Researcher: The target is the SIRV coat protein, or possibly one domain of it, and the binder is a nanobody.

Target sequence: MQTNVPKFTAVAEQVSAVLSQYGITGPNRAIYQGFGLKVARALNRLGGGPALVNMINGLKAYYISAFNANPTVLDAVTDIITGSPTGYVSGGSGHHHHHH

Starting nanobody: QVQLVETGGGLVQAGGSLRLSCAASGRTSSIYFMAWFRQAPGTEREFVALISKNEGAGYADSVKGRFVISRDNDKNMAYLQMNSLKSEDTAIYYCGAIVDPSMDADDLMDQINYWGQGTQVTVSS

The two are predicted to dock like this:
């Protein structure tokens, strides 16, 4: 049952790097860490394709709508998580997915 | 109990505009989010736009800059203004409501407590 979801520490480190790049500090960091974990779980469960795109679109909209999250930061978090483990699967470069 | 009724669908030429309305009735004070999803034949229902009771709004990438979600809490209405319509926007559009949002849920669609019956939007070339 174990999934392709990156370990919590790997996801947390990837997200933290993005947050530092964008100057995100304090309790707002937890919002983006939560988002990143959900993106990683979605990637593991769905692998890619239109279903993953749809779920991530909903997650981004949720975080923007509920917490006024910065869309650029959400995009960057998404890219580092999906690009690192499955980057070859997006934008027609790989054999599964599309996000790049 | 909440009931949702969508109106405003129809046939429109590519490049045109259309405004959808969703009227909520019943225990409407419990609604935190109102959302629009859409479904084309042979596909799964896909997310379009979401708006909170505080009017924070979010959109699917495919509609950003063309669609605008809004709501009128006094009238218990949500609206979807659709501009620069394309043939790929053709679908049945569904209004959804979330009463008790959860940070633990991964899929927004699973959080929808109430759905409307949908309204058809057809964009001709």
């Amino acid at each position: 049952m174990q999934t392709n979801v990156p370990k919590f520490t790997a996801v947390a480190e990837q997200v933290s790097a993005v947050l530092s790049q964008y100057g995100i500090t304090g309790p707002n960091r937890a919002i983006y860490q939560g988002f990143g974990l959900k993106v990683a779980r979605a990637l593991n469960r769905l692998g890619g394709g239109p279903a993953l795109v749809n779920m991530i679109n909903g997650l981004k909209a949720y975080y923007i709508s509920a917490f006024n999250a910065n869309p650029t930061v959400l995009d960057a978090v998404t890219d580092i998580i999906t690009g690192s483990p499955t980057g070859y699967v997006s934008g027609g470069s790989g054999h599964h997915h599309h996000h790049h | 109990q909440v009931q949702l009724v969508e109106t405003g669908g129809g046939l429109v030429q590519a490049g045109g505009s259309l405004r959808l309305s969703c009227a909520a009735s019943g225990r409407t004070s419990s609604i935190y989010f109102m959302a629009w999803f859409r479904q084309a034949p042979g596909t799964e229902r896909e997310f379009v736009a979401l708006i909170s009771k505080n009017e924070g709004a979010g959109y699917a990438d495919s509609v950003k800059g063309r669609f605008v979600i809004s709501r009128d809490n006094d009238k218990n209405m949500a609206y979807l203004q659709m501009n620069s319509l394309k043939s790929e926007d053709t679908a049945i559009y569904y209004c959804g409501a979330i009463v008790d949002p959860s940070m633990d849920a991964d899929d927004l669609m699973d959080q929808i407590n109430y759905w409307g019956q949908g309204t058809q939007v057809t964009v001709s070339s």

Where is the site?

Modeller: On a mostly helical surface that includes the target's basic Lys38 and Arg41 and its stretch from Asn54 to Phe67. Numbering runs sequentially along each chain, not by an antibody scheme. All structures and outcomes here come from calculation, not measurement.

Researcher: What does G56K + D104E + Q111Y do to the nanobody?

Modeller: Predicted affinity rises sharply, making this variant the running best. In CDR2, Lys56 keeps glycine's backbone hydrogen bond to target Ser65 and adds packing against it. In CDR3, Glu104 only grazes target Lys38 and Tyr111 makes no stable contact, while nearby Asp106 gains packing on the target's Lys38 and Arg41. No single mutation can take the credit.

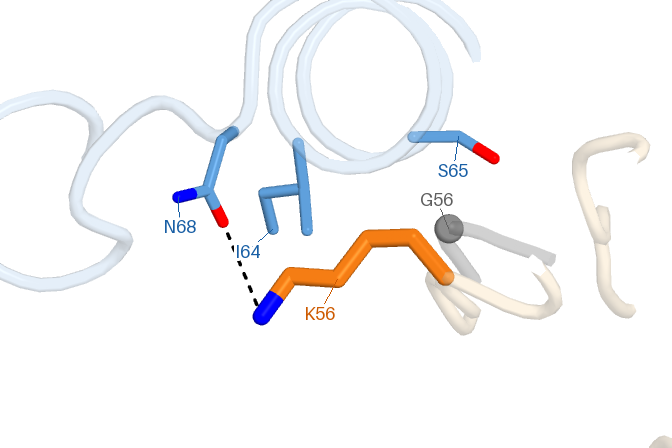
G56K near target Ile64, Ser65 and Asn68, with the old side chain gray, the new one orange and target residues blue. Here and below, any dashes link polar atoms that lie close in one sampled model; the discussion ignores those that don't recur across predictions.

Researcher: And P101Y + A105Y + D107N, in CDR3?

Modeller: Predicted affinity is essentially unchanged, so the running best stays. Position 101 loses its backbone hydrogen bond to target Tyr62, but the binder's Ser102 gains one, perhaps compensating. Tyr105 and Asn107 keep their predecessors' contacts with target Lys38 and Met55.

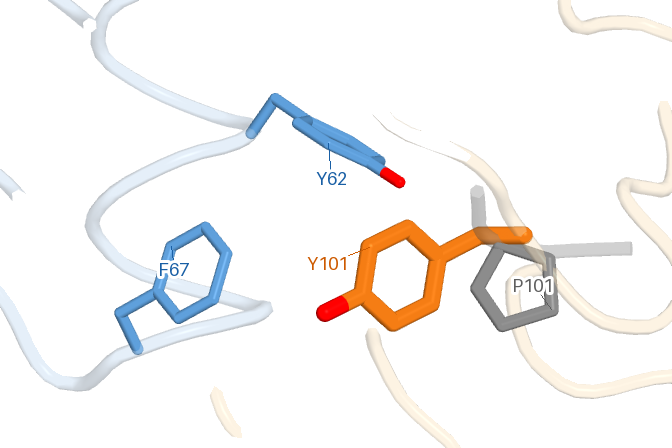
P101Y beside target Tyr62 and Phe67.

Researcher: What about K56H + M103V + D106W?

Modeller: The calculation strongly disfavors it and finds no reliable pose. In the running best, Met103 rests against target Tyr62, and Asp106 forms salt bridges with target Lys38 and Arg41. Valine has less reach, and tryptophan cannot pair with those charges.

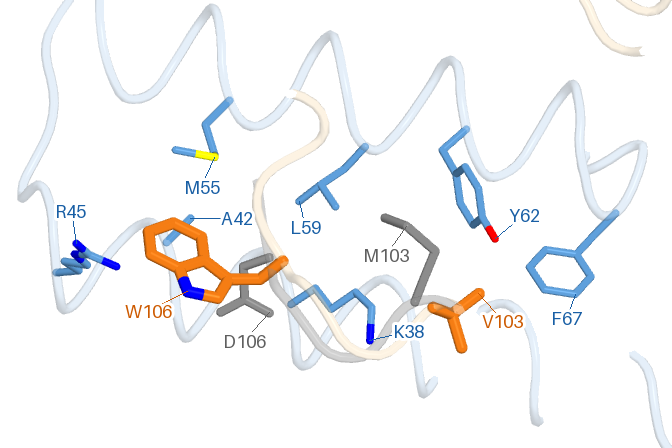
D106W and M103V with target Lys38, Arg45, Tyr62 and Phe67.

Researcher: F33D + L50S + D106Q?

Modeller: Predicted affinity falls steeply, and the placement becomes uncertain. The binder's Phe33 in CDR1 and Leu50 in CDR2 both cover target Tyr62 and Ser65. Small polar replacements probably strip that cover, while glutamine removes the charge at 106.

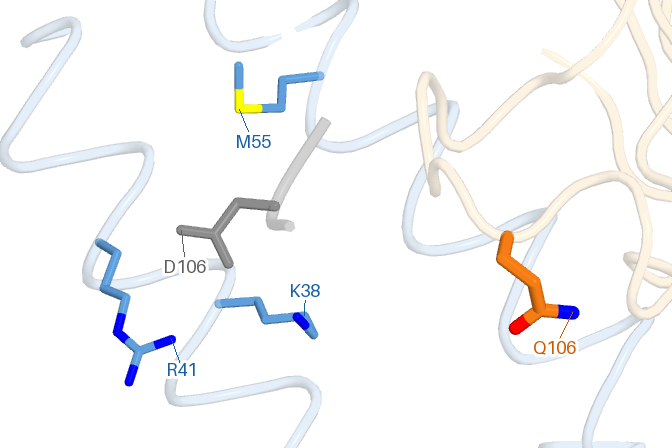
D106Q, overlaid on the earlier pose, with target Lys38, Arg41 and Met55.

Researcher: How does S52H + Y59M + D107I fare?

Modeller: It is predicted to weaken binding greatly. In CDR2, His52 packs against target Ser65 but loses serine's backbone hydrogen bond, and Met59 loses a faint touch on target Ala61. Ile107 still meets target Met55. The binder's Leu50 and framework Ala60 also shed contacts, suggesting a shifted fit.

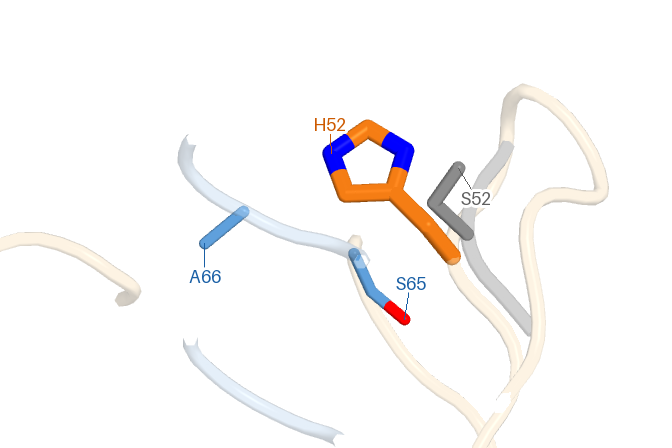
S52H beside target Ser65 and Ala66.

Researcher: And L50R + A57I + A105K?

Modeller: Predicted affinity decreases sharply, with no dependable pose. Arginine brings a long, charged chain where Leu50 lies on the target's Ala61 and Tyr62. Lys105 may also be repelled by target Lys38, with which alanine makes a backbone hydrogen bond.

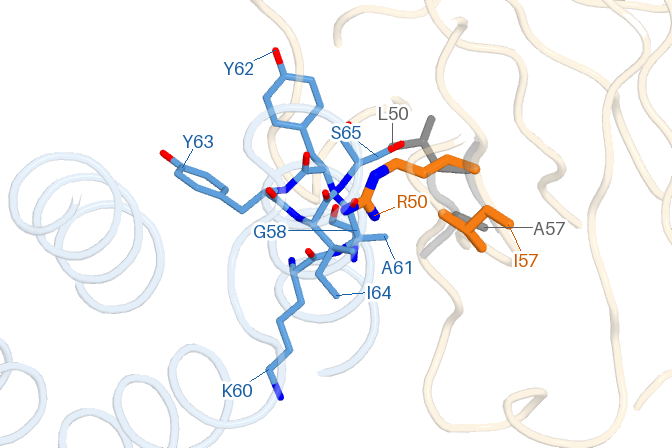
L50R and A57I, overlaid on the earlier pose, with target Ala61, Tyr62, Ile64 and Ser65.

Researcher: What happens with F33I + P101F + E104D?

Modeller: Predicted affinity falls. Ile33 retains target Tyr62 but loses Ser65 and Ala66, and the binder's Leu50, Ser52 and Lys56 also give up contacts with Ser65. Phe101 trades a backbone hydrogen bond to Tyr62 for glancing contacts. Position 104 stays marginal.

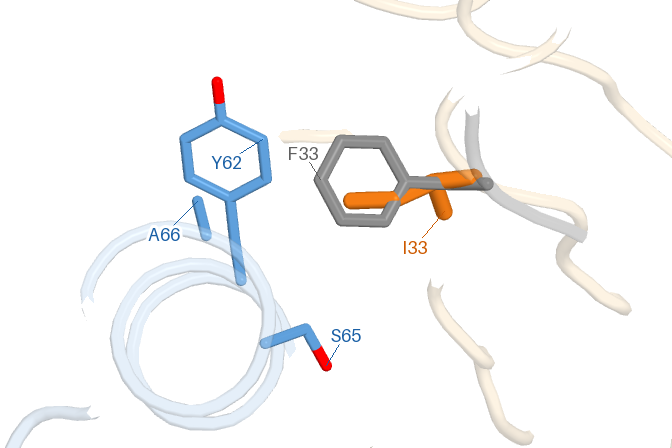
F33I with target Tyr62, Ser65 and Ala66.

Researcher: F33Q + G58M + D106I?

Modeller: This is predicted to be very harmful, and no convincing pose emerges. Glutamine puts a polar group against target Tyr62, methionine adds bulk where glycine skims target Ala61, and isoleucine cannot make salt bridges. Any could contribute.

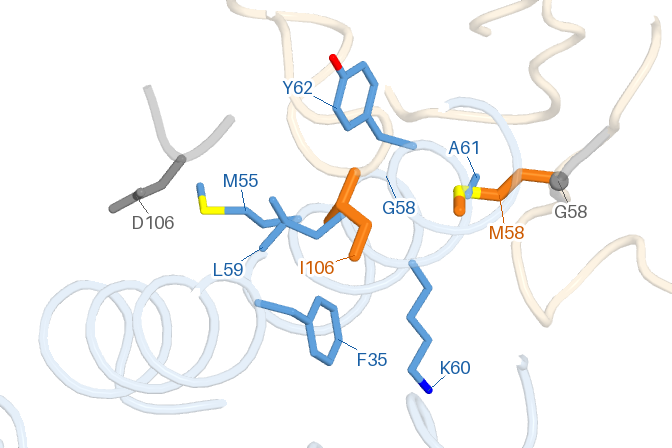
D106I and G58M, overlaid on the earlier pose, with target Met55, Gly58, Ala61 and Tyr62.

Researcher: What about F33I + P101Y + A105Y?

Modeller: Predicted affinity increases, and this becomes the running best. Ile33 packs against target Tyr62 and Ser65, and Tyr101 against target Ala66. Tyr105 loses the backbone hydrogen bond to target Lys38, but the binder's Met103 gains one, while its Ile98 and Ser102 engage Tyr62. Each mutation has already appeared in a variant without a gain, so context seems to matter.

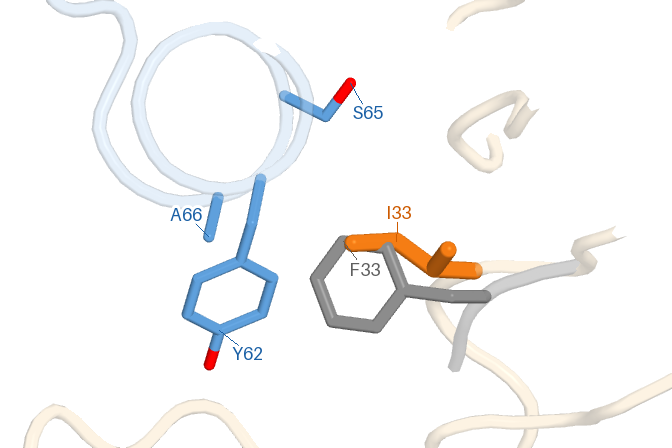
F33I beside target Tyr62, Ser65 and Ala66.

Researcher: From there, L50M + S102T + D107K?

Modeller: Predicted affinity drops a long way, leaving no trustworthy pose. Methionine changes the shape resting on target Ala61 and Tyr62, threonine adds a branch where Ser102 bonds to Tyr62, and lysine reverses the charge beside target Met55. Their effects cannot be separated.

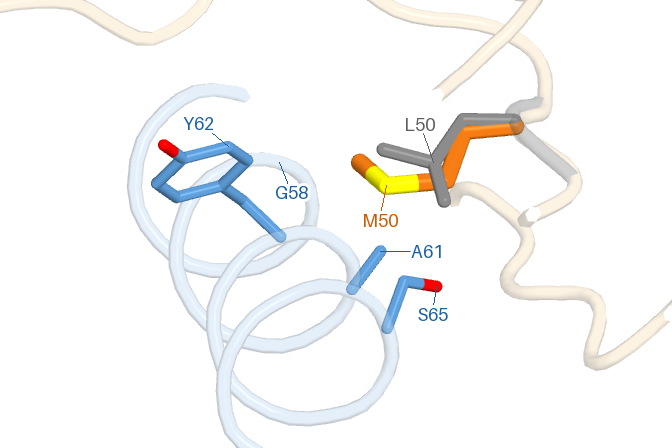
L50M, overlaid on the earlier pose, with target Gly58, Ala61, Tyr62 and Ser65.

Researcher: And L50W + S102W + D106E?

Modeller: It is heavily disfavored by the calculation, with the pose unresolved. The tryptophans may crowd target Tyr62. Glutamate keeps the charge that pairs Asp106 with target Arg41, but its extra length could misplace it.

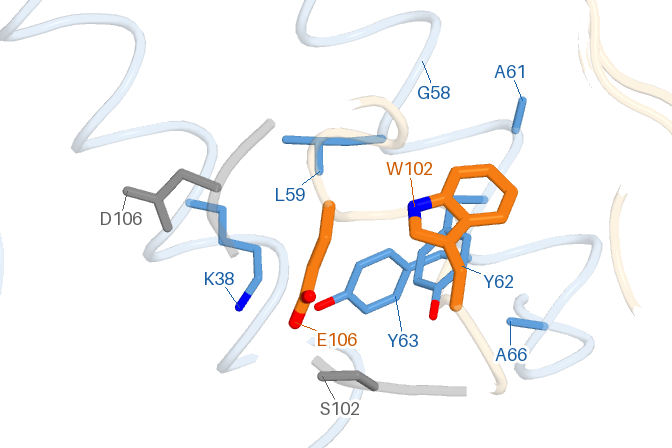
D106E and S102W, overlaid on the earlier pose, with target Lys38, Tyr62 and Ala66.

Researcher: N54D + D100R + M109A?

Modeller: These are predicted to be harmless but no help, so the running best stands. Binder positions 54 and 109 make no lasting target contact before or after, and 100 only brushes target Tyr62. That probably explains why even a charge reversal is tolerated.

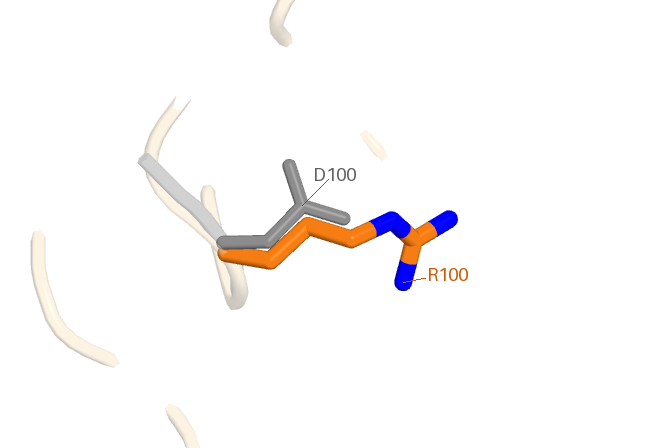
D100R, with no target residue near enough to draw.

Researcher: How about L50F + D106E + L108W?

Modeller: Predicted affinity falls drastically, and the complex has no reliable arrangement. The binder's Leu50 and Leu108 lie against target Ala61 and Gly58 respectively, and both reach Tyr62. Such small residues leave the helix surface close, so aromatic rings may not fit. The salt-bridging aspartate is lengthened again too.

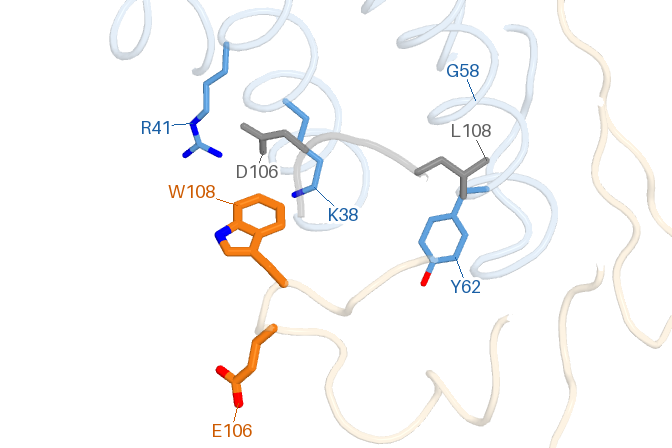
L108W and D106E, overlaid on the earlier pose, with target Lys38, Arg41, Gly58 and Tyr62.

Researcher: I33L + S102D + Y105I?

Modeller: The variant is predicted to weaken binding considerably. Leu33 keeps target Tyr62 but loses Ser65, and Asp102 loses the backbone hydrogen bond to Tyr62. Ile105 gains one to target Lys38, while the binder's Met103 loses its own, along with packing on target Tyr63. CDR3 may be sitting differently.

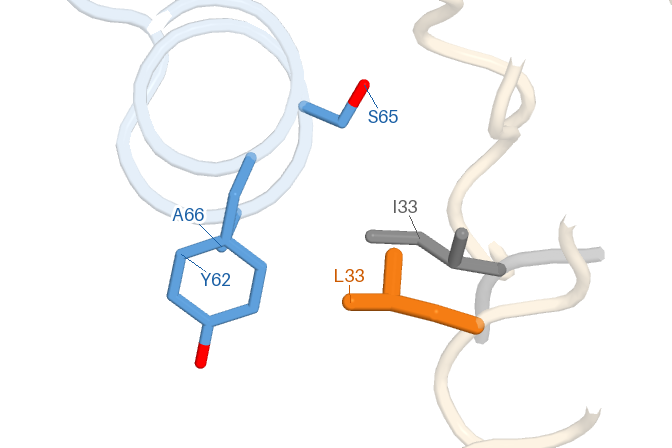
I33L with target Tyr62, Ser65 and Ala66.

Researcher: What does A57T + Y101P + D107N do?

Modeller: It is favored by the calculation and becomes the running best. The restored Pro101 packs against target Tyr62, Ala66 and Phe67, where tyrosine packed only on Ala66, so its compact ring may nest better. The binder's Tyr32 gains a hydrogen bond to the backbone of target Ser65. Position 57 still has no steady contact, and Asn107 stays on target Met55. Proline's share is not isolated.

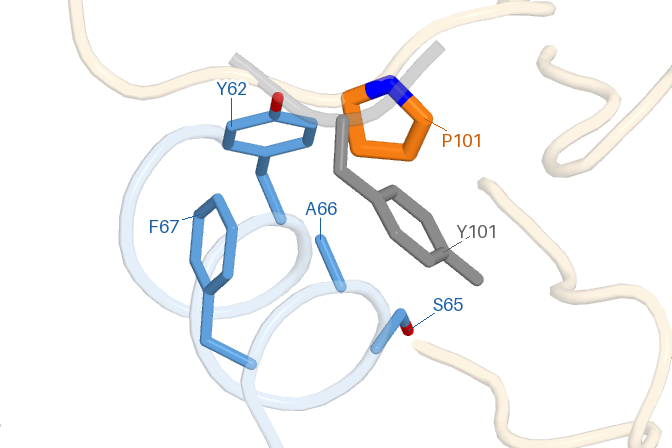
Y101P among target Tyr62, Ser65, Ala66 and Phe67.

Researcher: And Y32W + Y59E + S102L?

Modeller: Predicted affinity decreases greatly. Trp32 lacks tyrosine's hydroxyl and swaps the hydrogen bond to target Ser65 for packing on Ala66. Glu59 remains peripheral. Leu102 keeps the backbone bond to target Tyr62, but neighboring Pro101 loses its packing there.

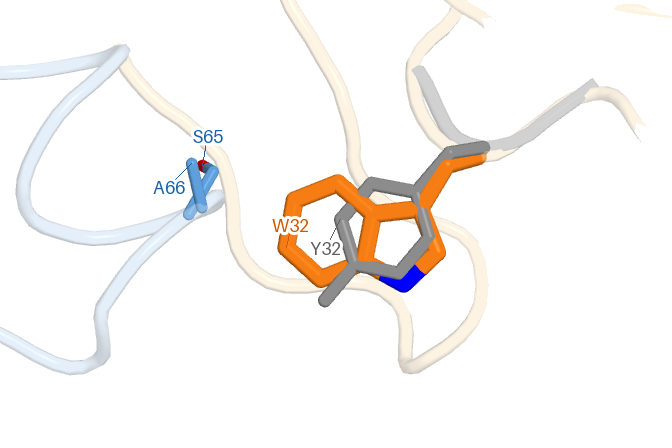
Y32W beside target Ser65 and Ala66.

Researcher: S52L + S102E + D106G?

Modeller: The calculation disfavors it severely and cannot settle on a pose. Glycine deletes the salt bridge to target Arg41, while larger side chains replace the serines beside target Ser65 and Tyr62, possibly crowding them.

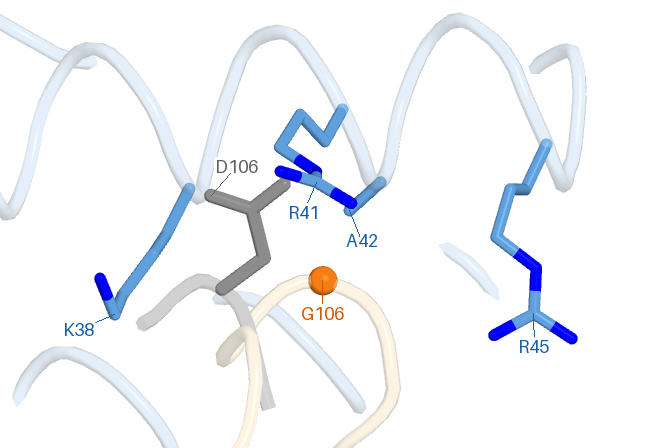
D106G with target Lys38, Arg41, Ala42 and Arg45.

Researcher: What about Y32L + L50A + Y111I?

Modeller: Predicted affinity plunges, with no credible pose. Leucine cannot make Tyr32's hydrogen bond to target Ser65, and shrinking the binder's Leu50 and Tyr111, which by now both pack on target Tyr62, probably uncovers that ring.

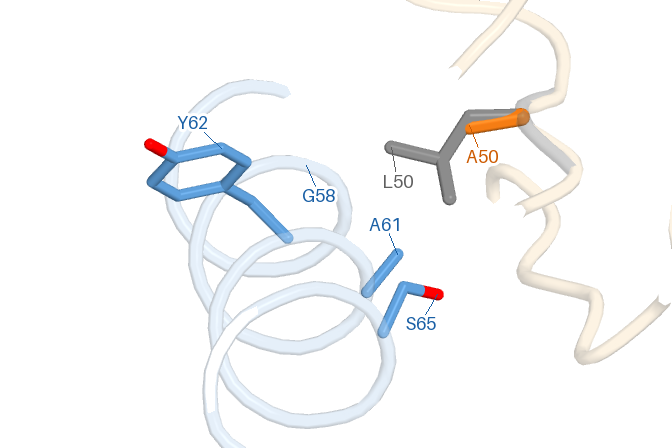
L50A, overlaid on the earlier pose, with target Gly58, Ala61, Tyr62 and Ser65.

Researcher: Which design is best overall?

Modeller: The one carrying F33I + G56K + A57T + D104E + A105Y + D107N + Q111Y. Its interface is confidently modelled, and its predicted affinity is far above the start's.

Final nanobody: QVQLVETGGGLVQAGGSLRLSCAASGRTSSIYIMAWFRQAPGTEREFVALISKNEKTGYADSVKGRFVISRDNDKNMAYLQMNSLKSEDTAIYYCGAIVDPSMEYDNLMDYINYWGQGTQVTVSS

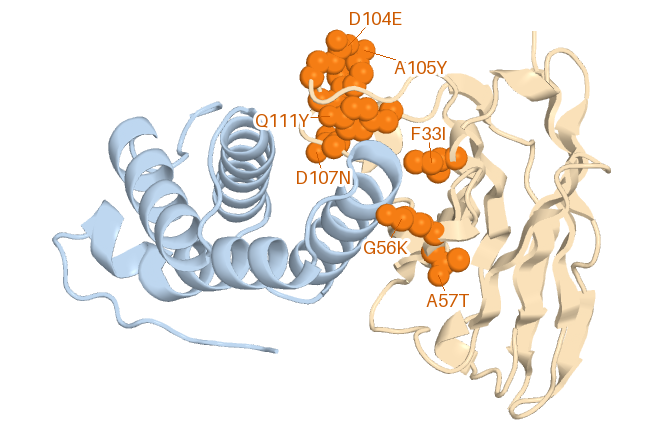
The final complex, target pale blue and binder pale orange, with side chains that differ from the start as orange spheres.

Researcher: So what does this target want from a binder?

Modeller: The predictions favor a close-fitting, largely nonpolar surround for target Tyr62, supplied by the binder's Ile33, Leu50, Ile98, Pro101, Leu108 and Tyr111. Binder Met103 reaches the target's hydrophobic Ile31, Tyr63 and Phe67, while framework Phe47 and Asp61 meet the helix around target Asn57.

They also favor specific polar partners: binder Asp106 for target Arg41, Tyr32 for the target's Ser65 backbone, Lys56 for target Asn68, and a small Ser102 making a backbone hydrogen bond with Tyr62.

They argue against replacing Leu50, Ser102 or Asp106. Every variant that does so is predicted to bind far more weakly, even with conservative substitutions, though always alongside other mutations. Peripheral binder positions such as 54, 100 and 109 look more forgiving.